Fitting a nanobody to a bacterial monooxygenase

A phenylalanine on one of the target's strands sat at the meeting point of all three binding loops of the starting nanobody. The target was an antibiotic biosynthesis monooxygenase from Alphaproteobacteria, or possibly one domain of it. All structures and binding effects described here were computed, and none was tested by experiment.

Target: MYIAMNRFKVIKGMEAEFEEVWRNRPRNLHEMEGYVSFNLLKGATAEDHTLYSSHTVWQTQENFVAWTKSQQFRDSHKGAGDRKPMFLGHPNFEGFESVEGVG

Starting nanobody: QVQLVESGGGLVQAGGTLKLSCAASGSDGLIITMAWYRQAPGKQRELVASIYLGYLPYYADSVKGRFTISKDNAENTLYLRMNSLKPEDTAVYYCKAEVLEGNLLRDYWGQGTQVTVSS

Computed backbone of the complex, before any changes:
């Protein structure tokens, strides 16, 4: 199992707007081979940001990589770069493979 | 292995325009980030602009509104259109890619292309 996370340091005061973008985003993930689940996660609030992460679960890393190269990926991210940034810097990618026998 | 080849640098008058290109070739790994960095004589290498996962741009404050980063995903080519160039933009410009190859995140750098802006 492969877990892909994109961490966002959302500017304090923009949490509701950030979440609304995700609620309104068309999601075609269910069409992709090996898709398991998706959640947007809200983490702790620091002095200048609130931590968020997209959390997408795939059967394999290859399924995740195929999704990033797909038309479904491009369609779901269309126009995203045109918005005023709601987070500090660019997102950070973190990918995890589940450890066999642990969990 | 990913190889990055920059082009499009040169000498230009202040107020002019240049378009830099960076052709990426090699591994079929996933490019997480592509970016332009620059290094002026006697200064540290600094981030100019980046694209995350091929769609989300970021710009340093010093170039915002003047520079546009873009990527052709079919050709794996990163572009930087530089408008309203200033002498302060004079630097060697480097292409960088952060690539996921299996479980390994690796950084690749190009050799750089010189941009010189004369007053």
């Amino acid at each position: 199992m492969y877990i892909a996370m994109n961490r966002f340091k959302v500017i304090k005061g923009m949490e509701a707007e950030f979440e609304e973008v995700w609620r309104n985003r068309p999601r075609n993930l269910h069409e992709m081979e090996g898709y398991v689940s998706f959640n947007l996660l809200k983490g702790a609030t620091a002095e200048d940001h609130t931590l968020y992460s997209s959390h997408t679960v795939w059967q394999t890393q290859e399924n995740f990589v195929a999704w990033t190269k797909s038309q479904q990926f491009r369609d779901s991210h269309k126009g995203a770069g045109d918005r005023k940034p709601m987070f500090l810097g660019h997102p950070n990618f973190e990918g995890f493979e589940s450890v066999e026998g642990v969990g | 292995q990913v190889q990055l080849v920059e082009s499009g640098g040169g000498l230009v008058q202040a107020g002019g325009t240049l378009k830099l290109s960076c052709a990426a070739s090699g591994s079929d790994g996933l490019i997480i980030t592509m970016a332009w960095y620059r290094q002026a004589p006697g200064k540290q290498r600094e981030l100019v602009a980046s694209i995350y996962l091929g769609y989300l741009p970021y710009y340093a404050d010093s170039v915002k509104g003047r520079f546009t980063i873009s990527k052709d995903n079919a050709e794996n080519t990163l572009y930087l259109r530089m408008n309203s160039l200033k002498p302060e933009d004079t630097a060697v410009y480097y292409c960088k890619a952060e690539v996921l190859e299996g479980n390994l995140l690796r950084d690749y750098w190009g050799q750089g292309t010189q941009v010189t802006v004369s007053s």

Residues are numbered sequentially along each chain, not by an antibody scheme. That phenylalanine, the target's Phe93, touched the binder's Ile32 in CDR1, Tyr52 in CDR2 and Leu100 in CDR3. Each variant was made by mutating the incumbent, the best design so far, and was compared with it. Mutations came in pairs, so individual effects could only be inferred.

1. With D28Q and L30S in CDR1, predicted affinity was far lower. The binder's Leu30 had rested against Phe64, Val65 and Thr68 on a target helix, while the backbone of Asp28 hydrogen-bonded to the target's Lys69. The variant could not be placed reliably. Glutamine can still offer a backbone bond, so replacing greasy leucine with small, polar serine seemed the likelier cause.

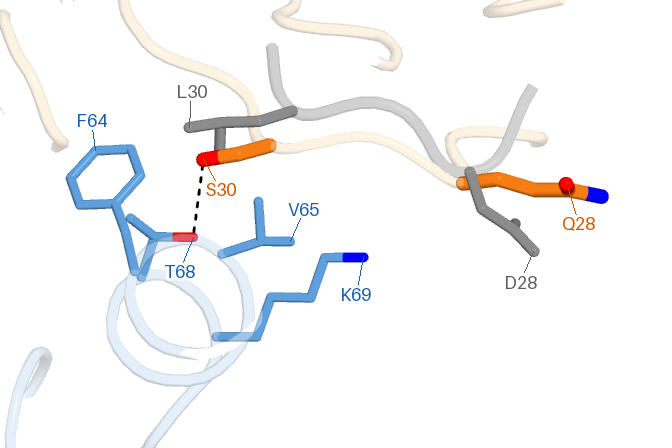
L30S and D28Q beside the target's Phe64, Val65, Thr68 and Lys69, with old side chains gray, new ones orange and target residues blue. The close-ups each come from a single predicted structure, whose polar contacts are dashed; the text goes by what most predictions agree on, which may be fewer bonds.

2. Y55L and Y58W in CDR2 were computed to be strongly unfavorable. Leucine kept Tyr55's contacts with the target's Phe73 and His77 and made a backbone bond to Gly81, but lost Ala80. Trp58 stayed against the target's Gly89 and added a hydrogen bond to its backbone. Meanwhile the binder's Leu56 lost Phe87 and Pro91, and Leu30 lost Val65. The new bonds apparently did not repay the lost packing.

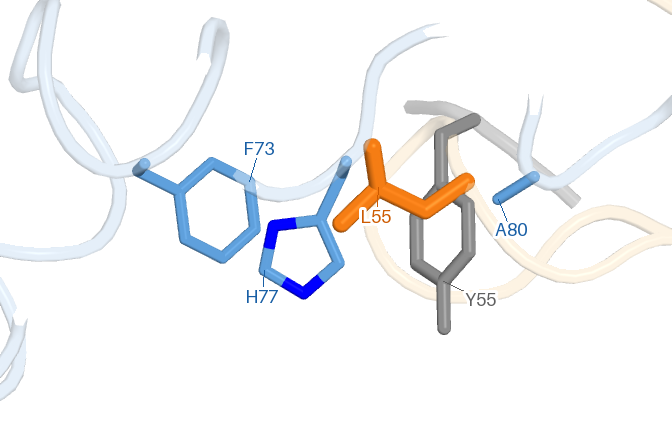
Y55L with the target's Phe73, His77 and Ala80.

3. Y52R in CDR2 and L100T in CDR3 made the modelled interface deteriorate sharply, leaving no trustworthy binding mode. The binder's Tyr52 had lain against the target's Asn6, Pro91 and Phe93, hydrogen-bonding to Asn6 and the Phe93 backbone. A flexible, charged arginine is a poor copy of that ring, and threonine offers Phe93 less nonpolar surface than Leu100 did.

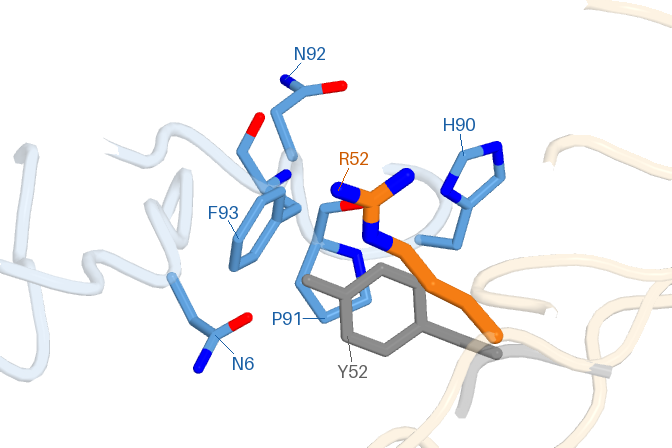
Y52R laid onto the earlier pose, near the target's Asn6, Pro91 and Phe93.

4. Y52R paired with N103W in CDR3 was predicted to be very harmful. Again the complex was too uncertain to read. Tryptophan replaced an asparagine that had hydrogen-bonded to the target's Glu97, but two collapses sharing Y52R cast more suspicion on the loss of the tyrosine.

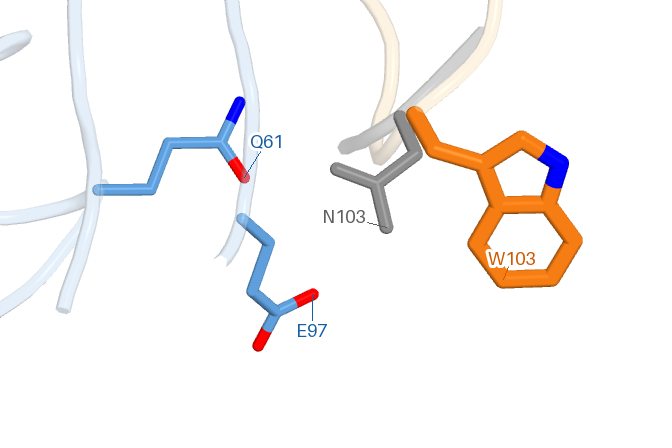
N103W laid onto the earlier pose, beside the target's Gln61 and Glu97.

5. Predicted affinity was much lower with T33D in CDR1 and L53E in CDR2. The binder's Thr33 had grazed the target's His90, and Leu53 had leaned on Phe73. No dependable arrangement emerged for the variant. Two carboxylates may have been costly to shield from water, especially where leucine had met an aromatic ring.

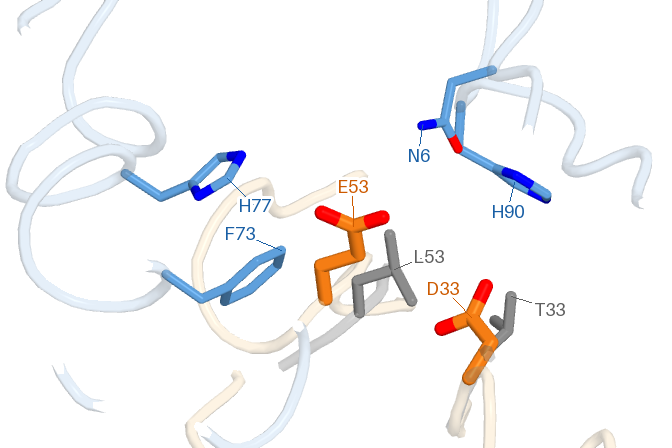
L53E and T33D laid onto the earlier pose, with the target's Asn6, Phe73, His77 and His90.

6. L56I in CDR2 and N103L in CDR3 were computed to be unfavorable. Isoleucine retained Leu56's contacts with the target's Phe87 and Pro91. Leu103 gave up the hydrogen bond to Glu97 and only brushed it and Gln61, while the binder's Leu30 lost Val65. Either the missing bond or isoleucine's different branching could have contributed.

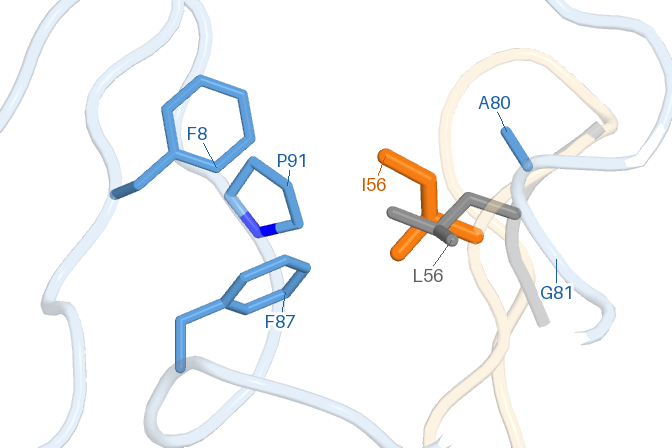
L56I among the target's Phe8, Phe87 and Pro91.

7. With T33V and M34L in CDR1, the modelled interface improved, and this variant became the incumbent. Valine skimmed the target's His90 as threonine had, and neither residue at position 34 made lasting contact. The binder's Tyr52 gained a contact with the target's Asn92. The mutations may have helped settle the loops, though the contacts explained little.

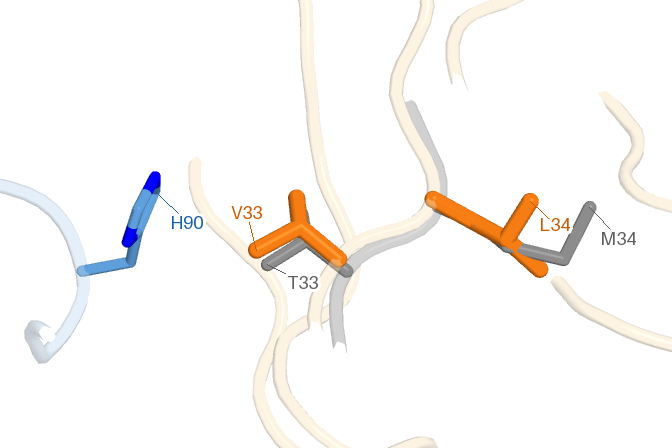
T33V and M34L, with the target's His90.

8. G29S in CDR1 and Y58H in CDR2 were predicted to be harmless but no real help, so the incumbent stayed. Serine, like glycine, hardly reached the target's Lys69, and histidine took over tyrosine's place against Gly89, suggesting that a smaller ring sufficed. The binder's Asp28 regained its backbone bond to Lys69, which had lapsed, while Tyr52 lost Asn92.

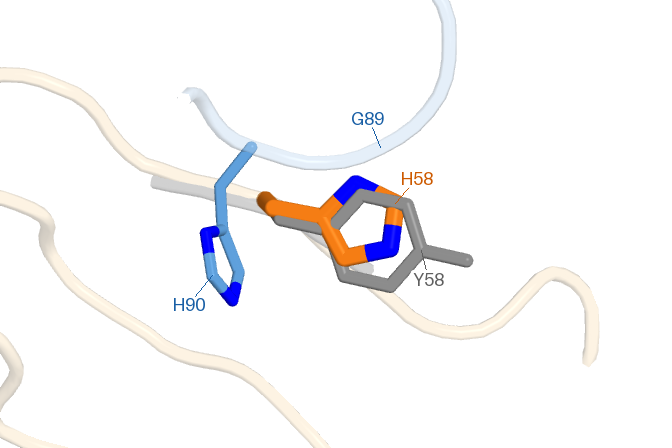
Y58H beside the target's Gly89 and His90.

9. The modelled interface deteriorated badly with V33P in CDR1 and G102L in CDR3. Proline sat closer against the target's His90, but Leu102 lost glycine's backbone bond to Gln61 and only grazed Gln61 and Glu62. The binder shifted: Leu100 reached the target's Phe64, while Tyr52 lost Asn92 and both its packing and its hydrogen bond with Phe93. Either adding proline or removing glycine could have distorted a loop.

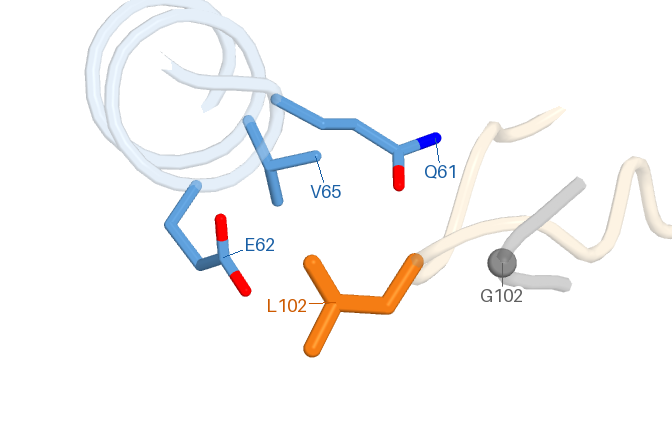
G102L near the target's Gln61, Glu62 and Val65.

10. Y58T in CDR2 and L100F in CDR3 gave far lower predicted affinity. Threonine no longer held the target's Gly89, which every ring tried at position 58 had reached. Phe100 kept leucine's contact with the target's Phe93, the binder's Leu30 gained one, and Tyr52 lost Asn92. The missing ring was a plausible cost, though the bulkier Phe100 may have shared the blame.

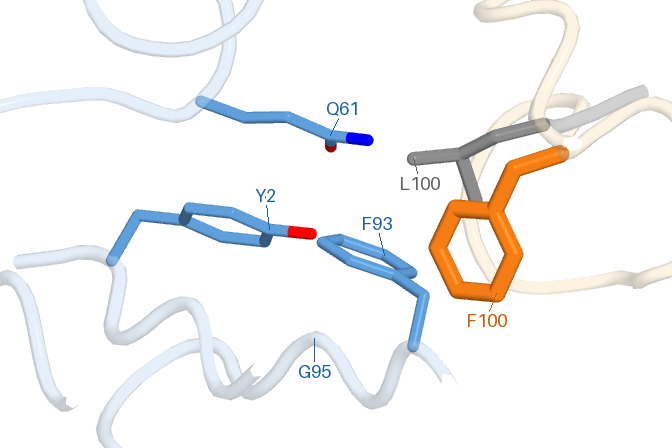
L100F with the target's Tyr2, Gln61 and Phe93.

11. L53M in CDR2 and N103L in CDR3 were computed to be favorable, and both were carried forward. In the incumbent, Leu53 had only skirted the target's Asn6 and Phe73, whereas the longer methionine settled against Thr68. Asn103 had by now been making just glancing contact with Gln61 and Glu97, and leucine lay against Glu97. N103L had also appeared in the unfavorable sixth variant, so its value may have depended on its partner mutation or on there being no hydrogen bond left to lose.

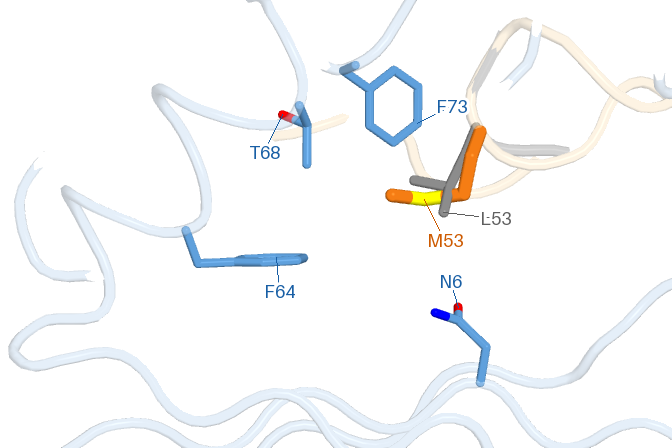
L53M among the target's Asn6, Phe64, Thr68 and Phe73.

12. Predicted affinity was lower with P57S in CDR2 and G102V in CDR3. Serine dropped proline's contact with the target's Gly81, and valine, like leucine before it, forfeited the backbone bond to Gln61. The binder's Met53 gained Phe73 and Leu100 gained Phe64, apparently without compensating. Position 102 may need the backbone freedom of glycine.

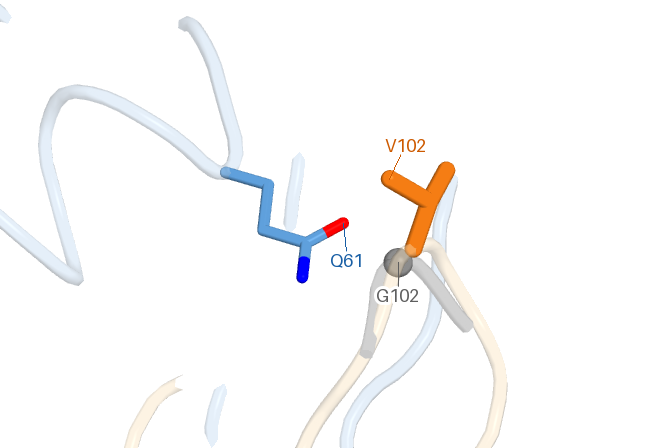
G102V beside the target's Gln61.

13. V33F in CDR1 and L104A in CDR3 were predicted to be helpful, giving a new incumbent. Val33 had come to rest on the target's His90, and phenylalanine kept that contact with a broader, aromatic surface. Position 104 had no stable contact before or after, and the binder's Met53 lost Thr68. Ring against ring was a plausible benefit, but an indirect effect of alanine could not be excluded.

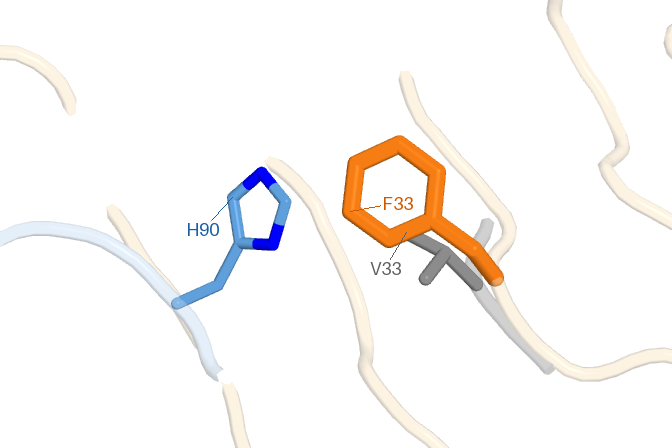
V33F beside the target's His90.

14. With F33L in CDR1 and L100H in CDR3, the modelled interface deteriorated. Leu33 still met the target's His90, and His100 still met Phe93. The binder's Leu30 gained Phe93, while Tyr52 lost Asn92. With contacts so similar, the cost may have lain in their chemistry: a ring gone from position 33, and a more polar side chain at 100.

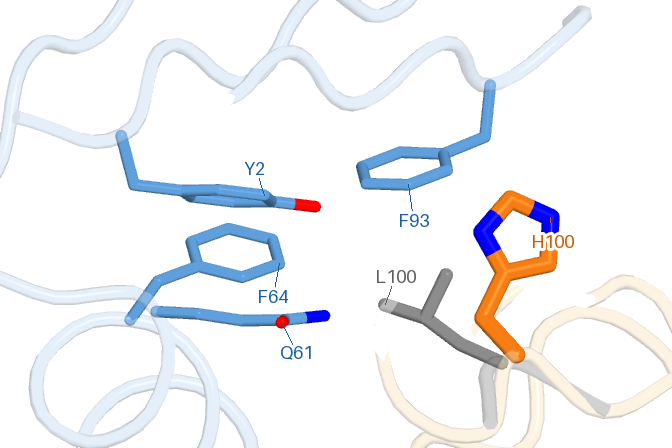
L100H with the target's Tyr2, Gln61, Phe64 and Phe93.

15. Y55L in CDR2 and L100N in CDR3 were computed to be highly unfavorable, and the binder found no convincing placement. The pair removed the tyrosine that had spanned the target's Phe73, His77 and Ala80 and put a polar amide where leucine had covered Phe93. Two separate patches probably suffered at once.

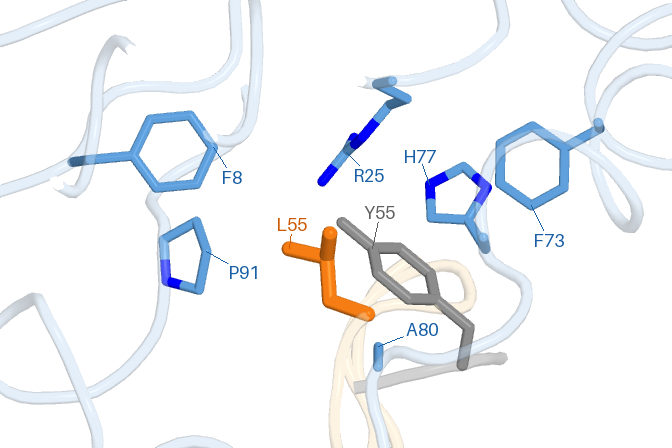
Y55L amid the target's Phe73, His77 and Ala80.

16. Y55P and L56I in CDR2 left predicted affinity far lower, with no credible complex to inspect. Proline could hardly have matched Tyr55's reach across the target helix, and it constrains the backbone. Isoleucine had preserved the contacts with the target's Phe87 and Pro91 in the sixth variant, so proline was the stronger suspect.

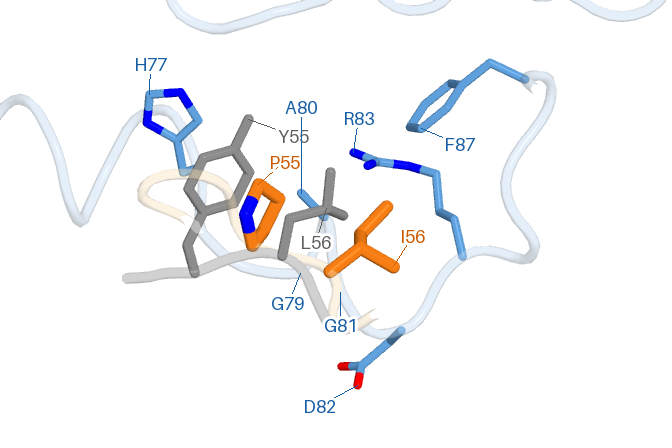
Y55P and L56I laid onto the earlier pose, near the target's His77, Ala80, Gly81 and Phe87.

17. F33I in CDR1 and L103H in CDR3 were predicted to be harmful. Isoleucine made only marginal contact with the target's His90. Histidine kept Leu103's contact with Glu97 and added a hydrogen bond, and the binder's Met53 regained Thr68. That the variant still fell behind fitted a preference for phenylalanine at position 33.

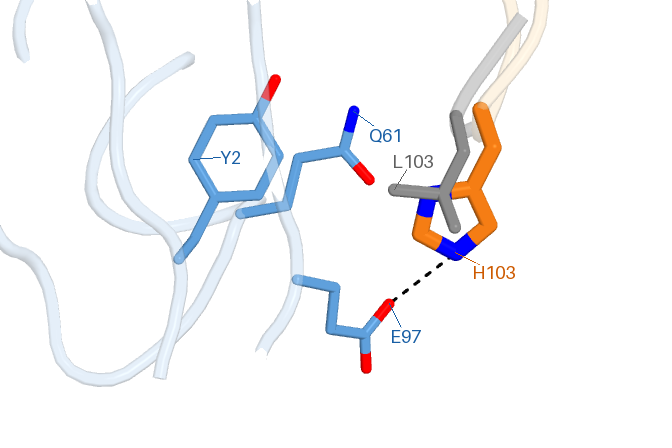
L103H with the target's Tyr2, Gln61 and Glu97.

The thirteenth variant was the best overall, carrying T33F, M34L, L53M, N103L and L104A relative to the start. Its predicted affinity was far higher than the starting nanobody's, and its interface was modelled with confidence. In the final model, its Met53 lay against the target's Phe64 and Phe73.

Final nanobody: QVQLVESGGGLVQAGGTLKLSCAASGSDGLIIFLAWYRQAPGKQRELVASIYMGYLPYYADSVKGRFTISKDNAENTLYLRMNSLKPEDTAVYYCKAEVLEGLALRDYWGQGTQVTVSS

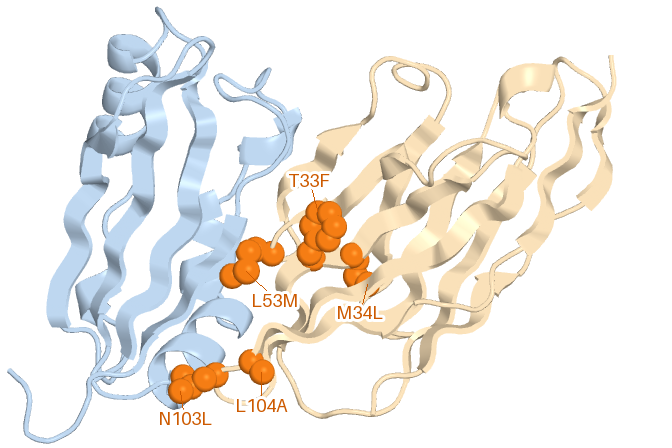
The final complex, with the target pale blue, the binder pale orange and side chains that differ from the start as orange spheres.

The predictions favored a largely aromatic and nonpolar binder surface, though no mutation was tested alone. At its center, Tyr52 combined packing and hydrogen bonds along the target's Asn6 and Pro91 to Phe93, with Ile32 and Leu100 also covering Phe93. On the target's helices, the models favored leucine at binder position 30, methionine at 53 and tyrosine at 55. Along its loops they favored phenylalanine at 33 against His90, leucine at 56 against Phe87 and Pro91, and tyrosine or histidine at 58 against Gly89. Pro57 met the target's Gly81, Gly102 supplied a backbone bond to Gln61, and leucine at 103 rested on Glu97.

The predictions argued against charges at binder positions 33, 52 and 53, prolines at 33 and 55, and serine at 30. Every variant that replaced Tyr55, Leu100 or Gly102 also fell behind, and an extra hydrogen bond at the edge was not enough when packing elsewhere was lost.